Student: The target is the DUF1905 domain-containing protein from Tateyamaria.
Target sequence: MSNNWIWFEGVIEPLEWGKNTYTILRLPDDVIAALPPKTKRIEGEFGDVPINLALTKAPVLDGTFVYAGKTFLRDSGLDVGLPFDARIRPVDPTLVEVPEDVMAAIRGAGRSADWTSLTPGQQRAKLHLVNTAKRADTRAKRIAKLISEL
Starting nanobody sequence: QVQLVESGGGLVQAGGSLRLSCAASGRTISDYAVAWFRQAPGKEREFVAAVSTNGRTRYADSVKGRFTISRDNAKNTVFLQMNSLKPEDTAVYYCAAIELLRYGGELRFVYYWGQGTQVTVSS

This is the structural model for those sequences.
Amino acid sequence: MSNNWIWFEGVIEPLEWGKNTYTILRLPDDVIAALPPKTKRIEGEFGDVPINLALTKAPVLDGTFVYAGKTFLRDSGLDVGLPFDARIRPVDPTLVEVPEDVMAAIRGAGRSADWTSLTPGQQRAKLHLVNTAKRADTRAKRIAKLISEL
Amino acid sequence: QVQLVESGGGLVQAGGSLRLSCAASGRTISDYAVAWFRQAPGKEREFVAAVSTNGRTRYADSVKGRFTISRDNAKNTVFLQMNSLKPEDTAVYYCAAIELLRYGGELRFVYYWGQGTQVTVSS
């Protein structure tokens, strides 16, 4: 992985979609130009907050953005509309970071093969539920649920 | 799920006009962005025009000024008015309803495709 970070000033803004409002960070055009053309996933920091996020793009929207949901905003302390320093770089979308406690629980349950058979996106979706738990007892319950659903 | 049926295709001489319709059923089209794509033989499917849930429109450069996308939520239908048609506009035209969903802390677009309608522009 290259040491070549792309630095920019980020700002989180609303995206209206039907009756829903999402919060997103649009990548500036010069940032998009600096990324390899087929980049699908980035890592880095927004302010002091580590991120690993999929790039989102569709013909119905101009530009490329990442999702910055309500849980992320609350946990990061970043505010909609207020600029922050950001850096990103491309990352292999097939690499999924699994917390050590989750991996140990999967191994202890004998479910490593079932875990490996999931796509990277499926793995991330299951980990998201664990990673957003605030309380240790909630985290433990979500790990158990993750294993039961394998 | 939303189901889409395109209509209004056909054969037309260069310089002529056609109006394509994309009629939705099963769900209200107002909850979706809608886009038209086209695919000529041997080529990849390409973007033509889109209308957002809030009515904002986008067009491919090759059709700007000639094509107009519009939505009529009361009829549960999206239209593509195609004027000043050229032989290079010949393709199967598809509409797609586009949903934006949260998935594992990320946003994902989900496409629901119609069957397509043939447009042939003779020189």
All structures here are computer models, and every effect on binding is an estimate drawn from them that no experiment has tested. In the first trial, the substitutions are N54H in CDR2 and G104T in CDR3. What happens?

Tutor: Together they are expected to reduce affinity, so the parent sequence stays as it was. Numbering simply runs along each chain. The binder's Asn54 and Gly104 make only marginal contact with the target. His54 reaches target Glu16, Trp17 and Gly18, while Thr104 touches target His128 and gains a backbone hydrogen bond to it. Elsewhere, though, binder Arg58 loses its salt bridge with target Asp62, and Tyr103 loses target Ala125. Perhaps the new contacts don't repay those losses, but the pair can't be separated.

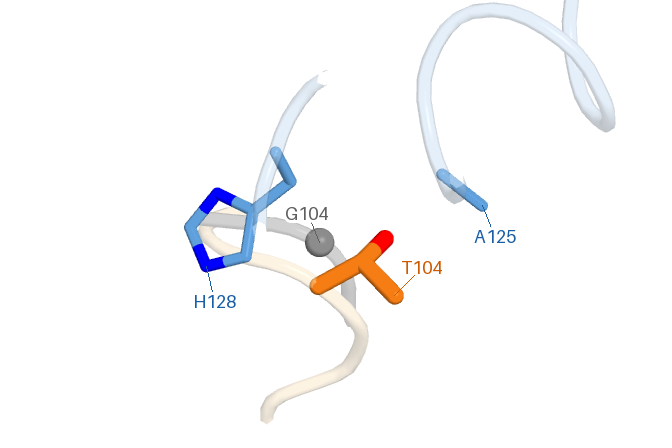
G104T near target residues Ala125 and His128, with the old side chain in gray, the new one in orange and the target in blue. These views use one predicted model apiece and draw its polar contacts as dashes; the text goes by what most predictions agree on, which may be fewer bonds.

Student: In the next trial, position 104 changes alone: G104Y. Does a large aromatic side chain matter there?

Tutor: Affinity is expected to stay about the same, and the parent sequence is kept. Gly104 has no side chain to offer, whereas Tyr104 lies against target Ala125, His128 and Leu129. More contact, then, without a predicted gain. One possible reason is that this helix surface gives the added ring little net benefit.

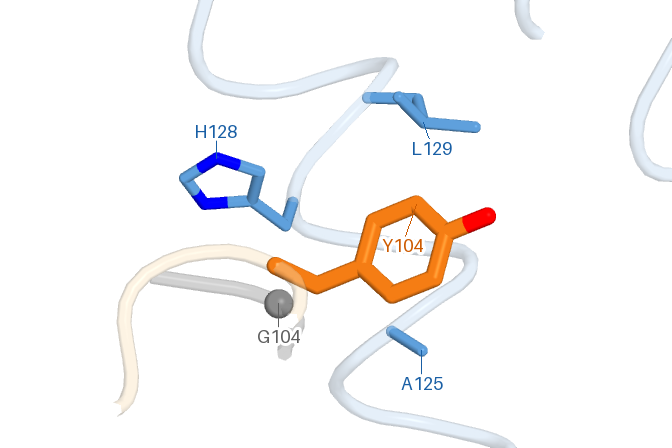
G104Y beside target residues Ala125, His128 and Leu129.

Student: Next to it in CDR3 is Tyr103. What does Y103S do?

Tutor: No clear change in affinity is expected, so Tyr103 stays in the parent sequence. Its ring rests against target Ala125; the small, polar Ser103 has no lasting contact with the target. That a whole aromatic side chain can go at so little predicted cost suggests that this contact contributes little.

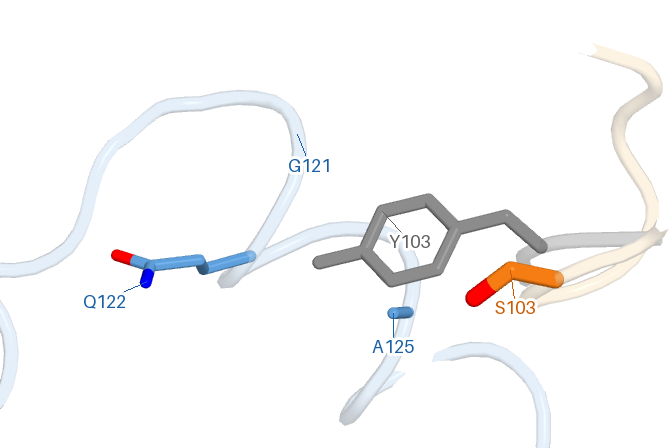
Y103S, with target residues Gly121, Gln122 and Ala125 drawn.

Student: The following trial reverses a charge in CDR3, with R102E. How does that turn out?

Tutor: This substitution is expected to enhance affinity, and the parent sequence now carries Glu102. Arg102 lay against target Tyr22 and Tyr67; Glu102 keeps only Tyr67. Meanwhile, binder Ile98 gains a backbone hydrogen bond to target Trp17, and Phe109 loses target Lys57. Charge may be part of the reason, since the target has Arg41 and Arg124 in this region, but Glu102 forms no salt bridge in the model.

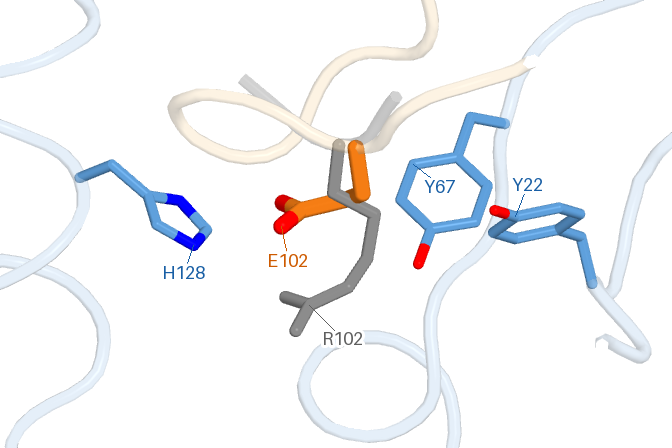
R102E near target residues Tyr22, Tyr67 and His128.

Student: With Glu102 in place, F109Y adds just a hydroxyl group to a CDR3 ring. What is its effect?

Tutor: It is expected to reduce affinity sharply, and Phe109 is retained. In the parent sequence, Phe109 sits among target Trp17, Thr56, Ala58 and Leu61. With Tyr109, the model no longer settles on a reliable placement for the binder, so there are no new contacts to interpret. A likely reason is that the polar hydroxyl is unwelcome in a mostly greasy spot.

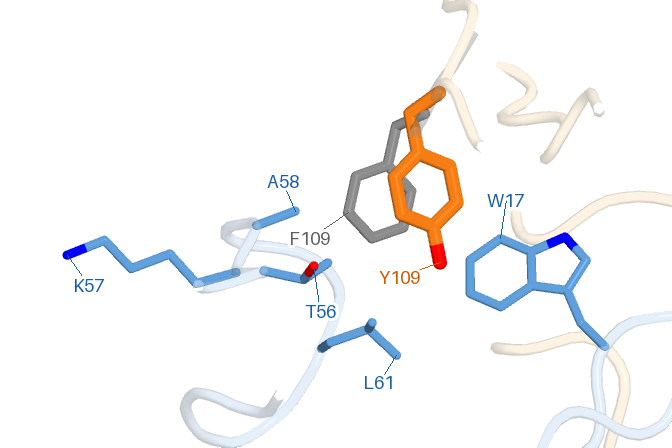
F109Y laid onto the earlier design's pose, with target residues Trp17, Thr56, Lys57, Ala58 and Leu61.

Student: Another trial pairs G104Y with L107V, both in CDR3. What do they do together?

Tutor: The pair is expected to leave affinity roughly unchanged, and neither substitution is carried forward. Tyr104 again meets target Ala125, His128 and Leu129, now with a backbone hydrogen bond to His128. Leu107 touches target Tyr22 and Tyr67, but the shorter Val107 keeps only Tyr67. Binder Leu100 also loses its backbone hydrogen bond to target Tyr22, while Phe109 gains target Lys57 and Phe65. These gains and losses may roughly cancel.

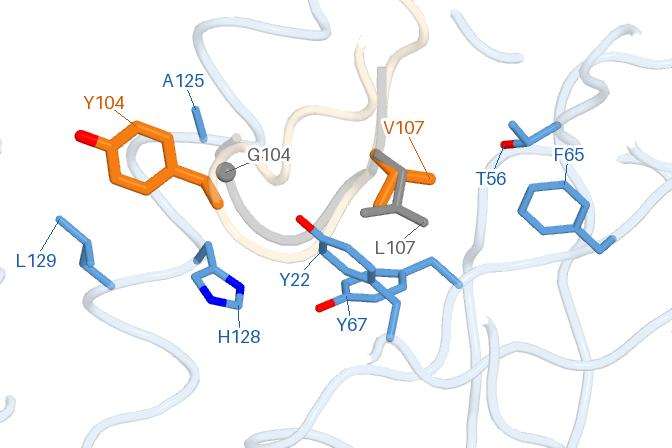
G104Y and L107V, with target residues Tyr22, Thr56, Phe65, Tyr67, Ala125, His128 and Leu129.

Student: Two more CDR3 positions change at once: L101R and F109L. What is the outcome?

Tutor: Combined, they are expected to enhance affinity, and both enter the parent sequence. Leu101 only grazed target Tyr22, and Arg101 has no lasting contact. Leu109 keeps Phe109's contacts with target Ala58 and Leu61 but gives up Trp17 and Thr56. Binder Leu107 gains a backbone hydrogen bond to target Thr56, and Glu106 reaches target Ala54. Leu109 is at least still greasy, which may be why the spot accepts it, but the gain can't be assigned to either substitution.

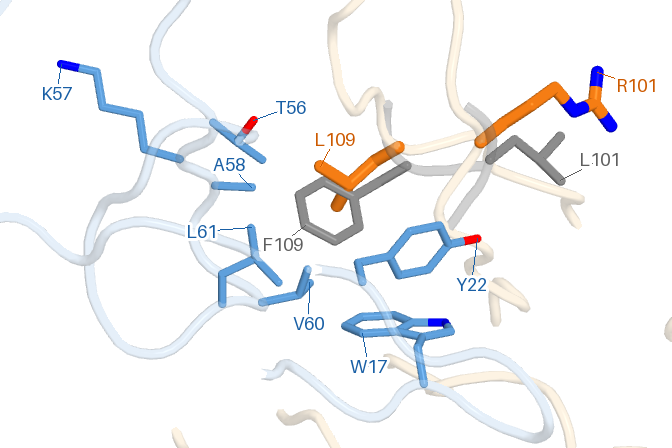
L101R and F109L, with target residues Trp17, Tyr22, Thr56, Lys57, Ala58, Val60 and Leu61.

Student: From that parent sequence, S30Y in CDR1 is tried with L100I in CDR3. Do they shift anything?

Tutor: Very little: affinity is expected to hold steady, and the parent sequence stays put. Tyr30, like Ser30, has only slight contact with target Gly18. Ile100 keeps everything Leu100 had, namely target Trp17 and Tyr22 plus the backbone hydrogen bond to Tyr22. Binder Asp31 gains a hydrogen bond to the backbone of target Lys19, while Leu107 loses its own to Thr56. Leucine and isoleucine are similar in size and greasiness, which fits the flat result.

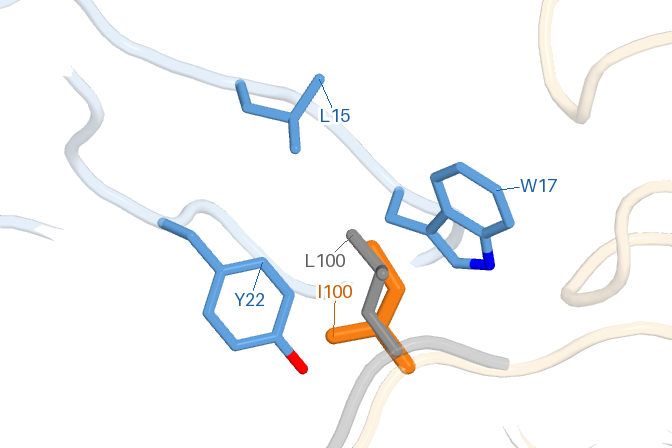
L100I near target residues Leu15, Trp17 and Tyr22.

Student: Now E99Q and L109R, again both in CDR3. How do they fare?

Tutor: A large loss is predicted: the two are expected to reduce affinity severely, and both are dropped. Glu99 was only close to target Trp17, while Leu109 rested on target Ala58 and Leu61. The variant gives no reliable modelled placement, so its contacts can't be read. A charged arginine in the greasy spot at 109 is the likelier culprit, though E99Q isn't tested alone.

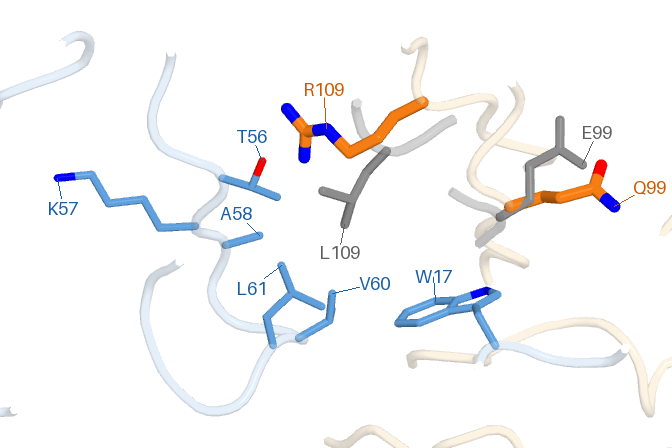
E99Q and L109R laid onto the earlier design's pose, with target residues Trp17, Thr56, Lys57, Ala58, Val60 and Leu61.

Student: R56G removes a long, charged side chain from CDR2. What follows?

Tutor: R56G is expected to enhance affinity, and Gly56 joins the parent sequence. Neither Arg56 nor Gly56 has lasting contact with the target. The changes are elsewhere: binder Ala33 and Ser52 now meet target Val60, and Ala50 meets Pro59. Against that, Ile98 loses Val60, Glu106 loses Ala54, and Leu107 loses its backbone hydrogen bond to Thr56. The contacts don't clearly explain the gain.

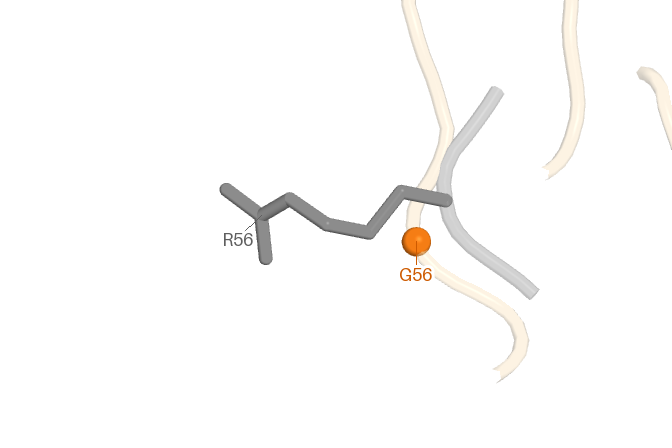
R56G, where no target residue is close enough to be drawn.

Student: R108H swaps one basic residue for another in CDR3. Does it register?

Tutor: Hardly. Affinity is expected to remain about the same, and Arg108 stays. Neither side chain has lasting contact with the target, which fits the lack of change.

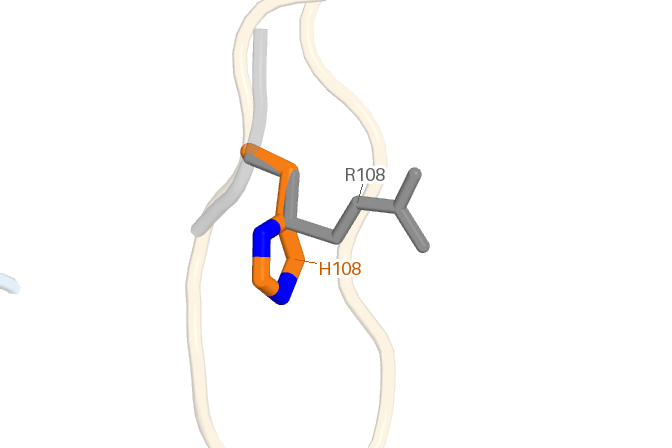
R108H, where no target residue is close enough to be drawn.

Student: The next trial changes two charged residues, with R58N in CDR2 and E106P in CDR3. What is predicted?

Tutor: As a pair they are expected to reduce affinity, so Arg58 and Glu106 remain. Arg58 has a salt bridge with target Asp62, touches Pro59, Leu61 and Asp62, and has a hydrogen bond to the backbone of Pro59. Asn58 keeps only that hydrogen bond. Glu106 has a salt bridge with target Arg41, which the uncharged Pro106 can't make; it touches Ala54 instead. Losing two salt bridges is a plausible cause.

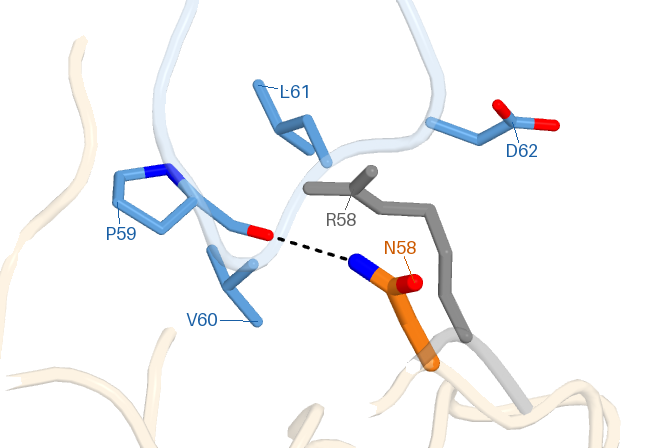
R58N near target residues Pro59, Val60, Leu61 and Asp62.

Student: And E106P alone, with Arg58 left in place?

Tutor: By itself, E106P is expected to reduce affinity greatly, and Glu106 is kept. The salt bridge with target Arg41 is gone again, Pro106 touches Ala54, and the whole modelled pose shifts. Binder Ala50 and Ile98 lose target Pro59, and Ser52 loses Val60. The missing charge probably matters, but the contacts don't show why this single change looks worse than the pair.

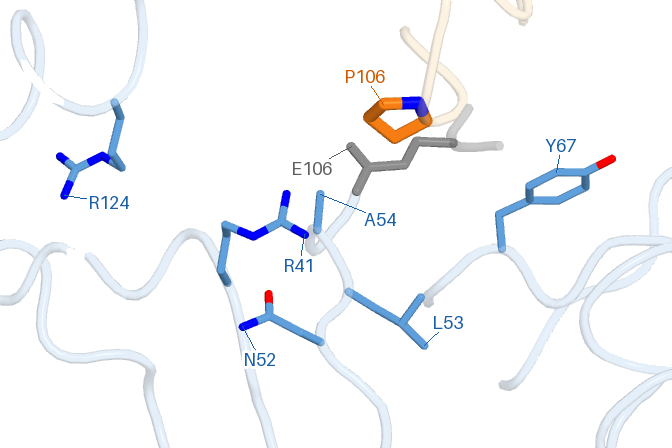
E106P, with target residues Arg41, Asn52, Leu53, Ala54, Tyr67 and Arg124.

Student: Just before it in CDR3 is Gly105. What does G105T do?

Tutor: It is expected to make no real difference to affinity, so Gly105 stays. Gly105 is merely near target Tyr67 and His128, while Thr105 makes firmer contact with His128 and Glu106 gains Ala54. As with Tyr104, extra contact near His128 brings no predicted benefit.

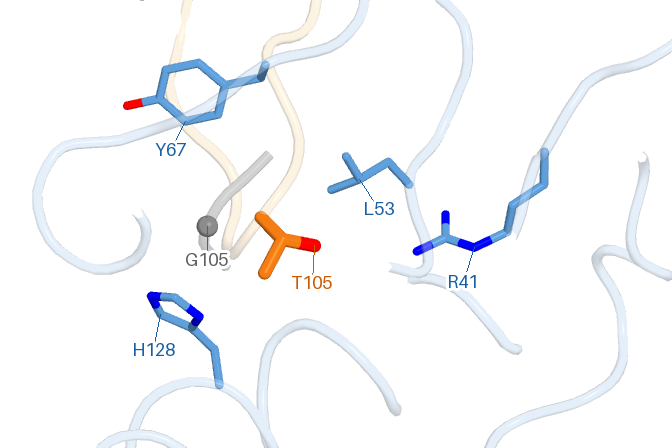
G105T near target residues Arg41, Leu53, Tyr67 and His128.

Student: Position 54 in CDR2 returns with N54V, alongside V110T in CDR3. What is the result?

Tutor: The two are expected to enhance affinity, and the parent sequence takes both. Asn54 had no lasting contact in this parent sequence, while Val54 lies against target Glu16. Neither Val110 nor Thr110 has lasting contact with the target. Val54's new contact may contribute, but no variant separates the two.

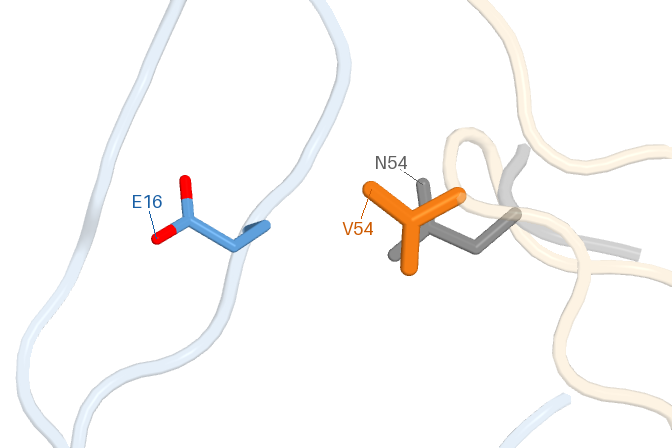
N54V beside target residue Glu16.

Student: Then V54I in CDR2 comes with L100K in CDR3. What do they do?

Tutor: They are expected to reduce affinity heavily, and the parent sequence is unchanged. Ile54 has weaker contact with target Glu16 than Val54. Lys100 still touches target Trp17 and Tyr22, adds Leu15, and keeps the backbone hydrogen bond to Tyr22, but binder Leu109 loses Trp17. A positive charge among greasy and aromatic residues is a likely problem, though V54I may contribute.

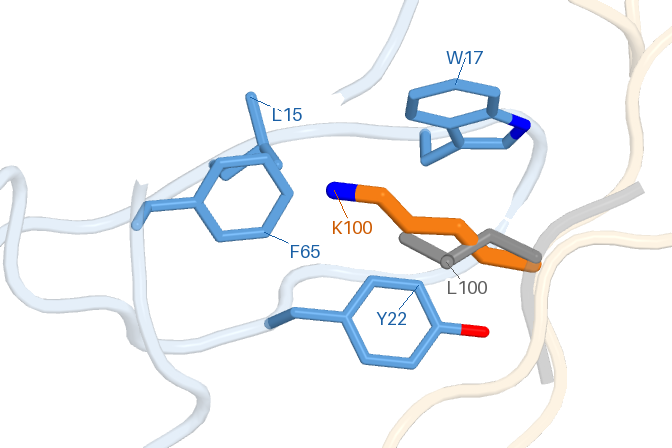
L100K near target residues Leu15, Trp17, Tyr22 and Phe65.

Student: So which sequence is the best of all these?

Tutor: It is the parent sequence that came out of the N54V and V110T trial. It also carries R56G, L101R, R102E and F109L, and its affinity is expected to be much higher than the starting sequence's.
Final sequence: QVQLVESGGGLVQAGGSLRLSCAASGRTISDYAVAWFRQAPGKEREFVAAVSTVGGTRYADSVKGRFTISRDNAKNTVFLQMNSLKPEDTAVYYCAAIELREYGGELRLTYYWGQGTQVTVSS

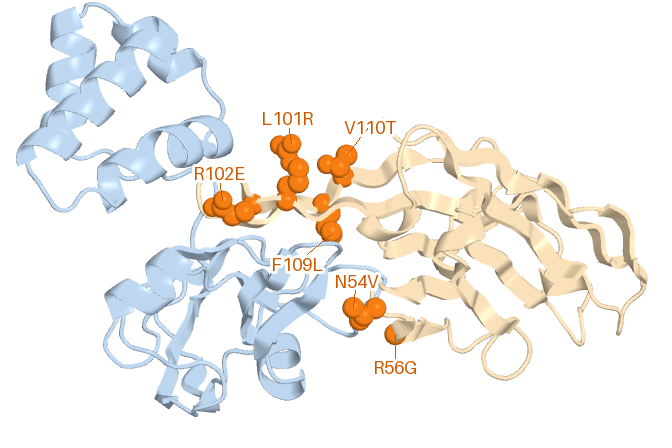
The whole final complex, with the target in pale blue, the binder in pale orange and the side chains that differ from the start as orange spheres.

Student: What does this target want from a binder, then?

Tutor: The predictions favor a greasy CDR3 centre held by charges at its edges. Binder positions 98, 100, 107 and 109 cover target Trp17, Tyr22, Tyr67 and Ala58. Position 109 needs a greasy, uncharged side chain: Phe and Leu both serve, Tyr fails, and Arg fails in a pair. Position 100 accepts Leu or Ile, while Lys is best avoided, with the doubt that it was tried only alongside V54I.

Glu106 is worth keeping for its salt bridge with target Arg41, since both trials without it look worse. Arg58 pairs with target Asp62 and probably deserves keeping too, though its loss was tested only together with E106P. At 102, Glu is favored over Arg.

In CDR2, Gly56 is favored over Arg56 for reasons the contacts leave open. Val54 looks promising beside target Glu16, but its gain came with V110T. Positions 103, 104 and 105, near target Ala125 and His128, appear forgiving: adding or removing bulk there changes little when tried alone. The broader lesson is that more contacts don't guarantee a better prediction; it matters more to keep charge out of the greasy centre and opposite charges paired at its edges.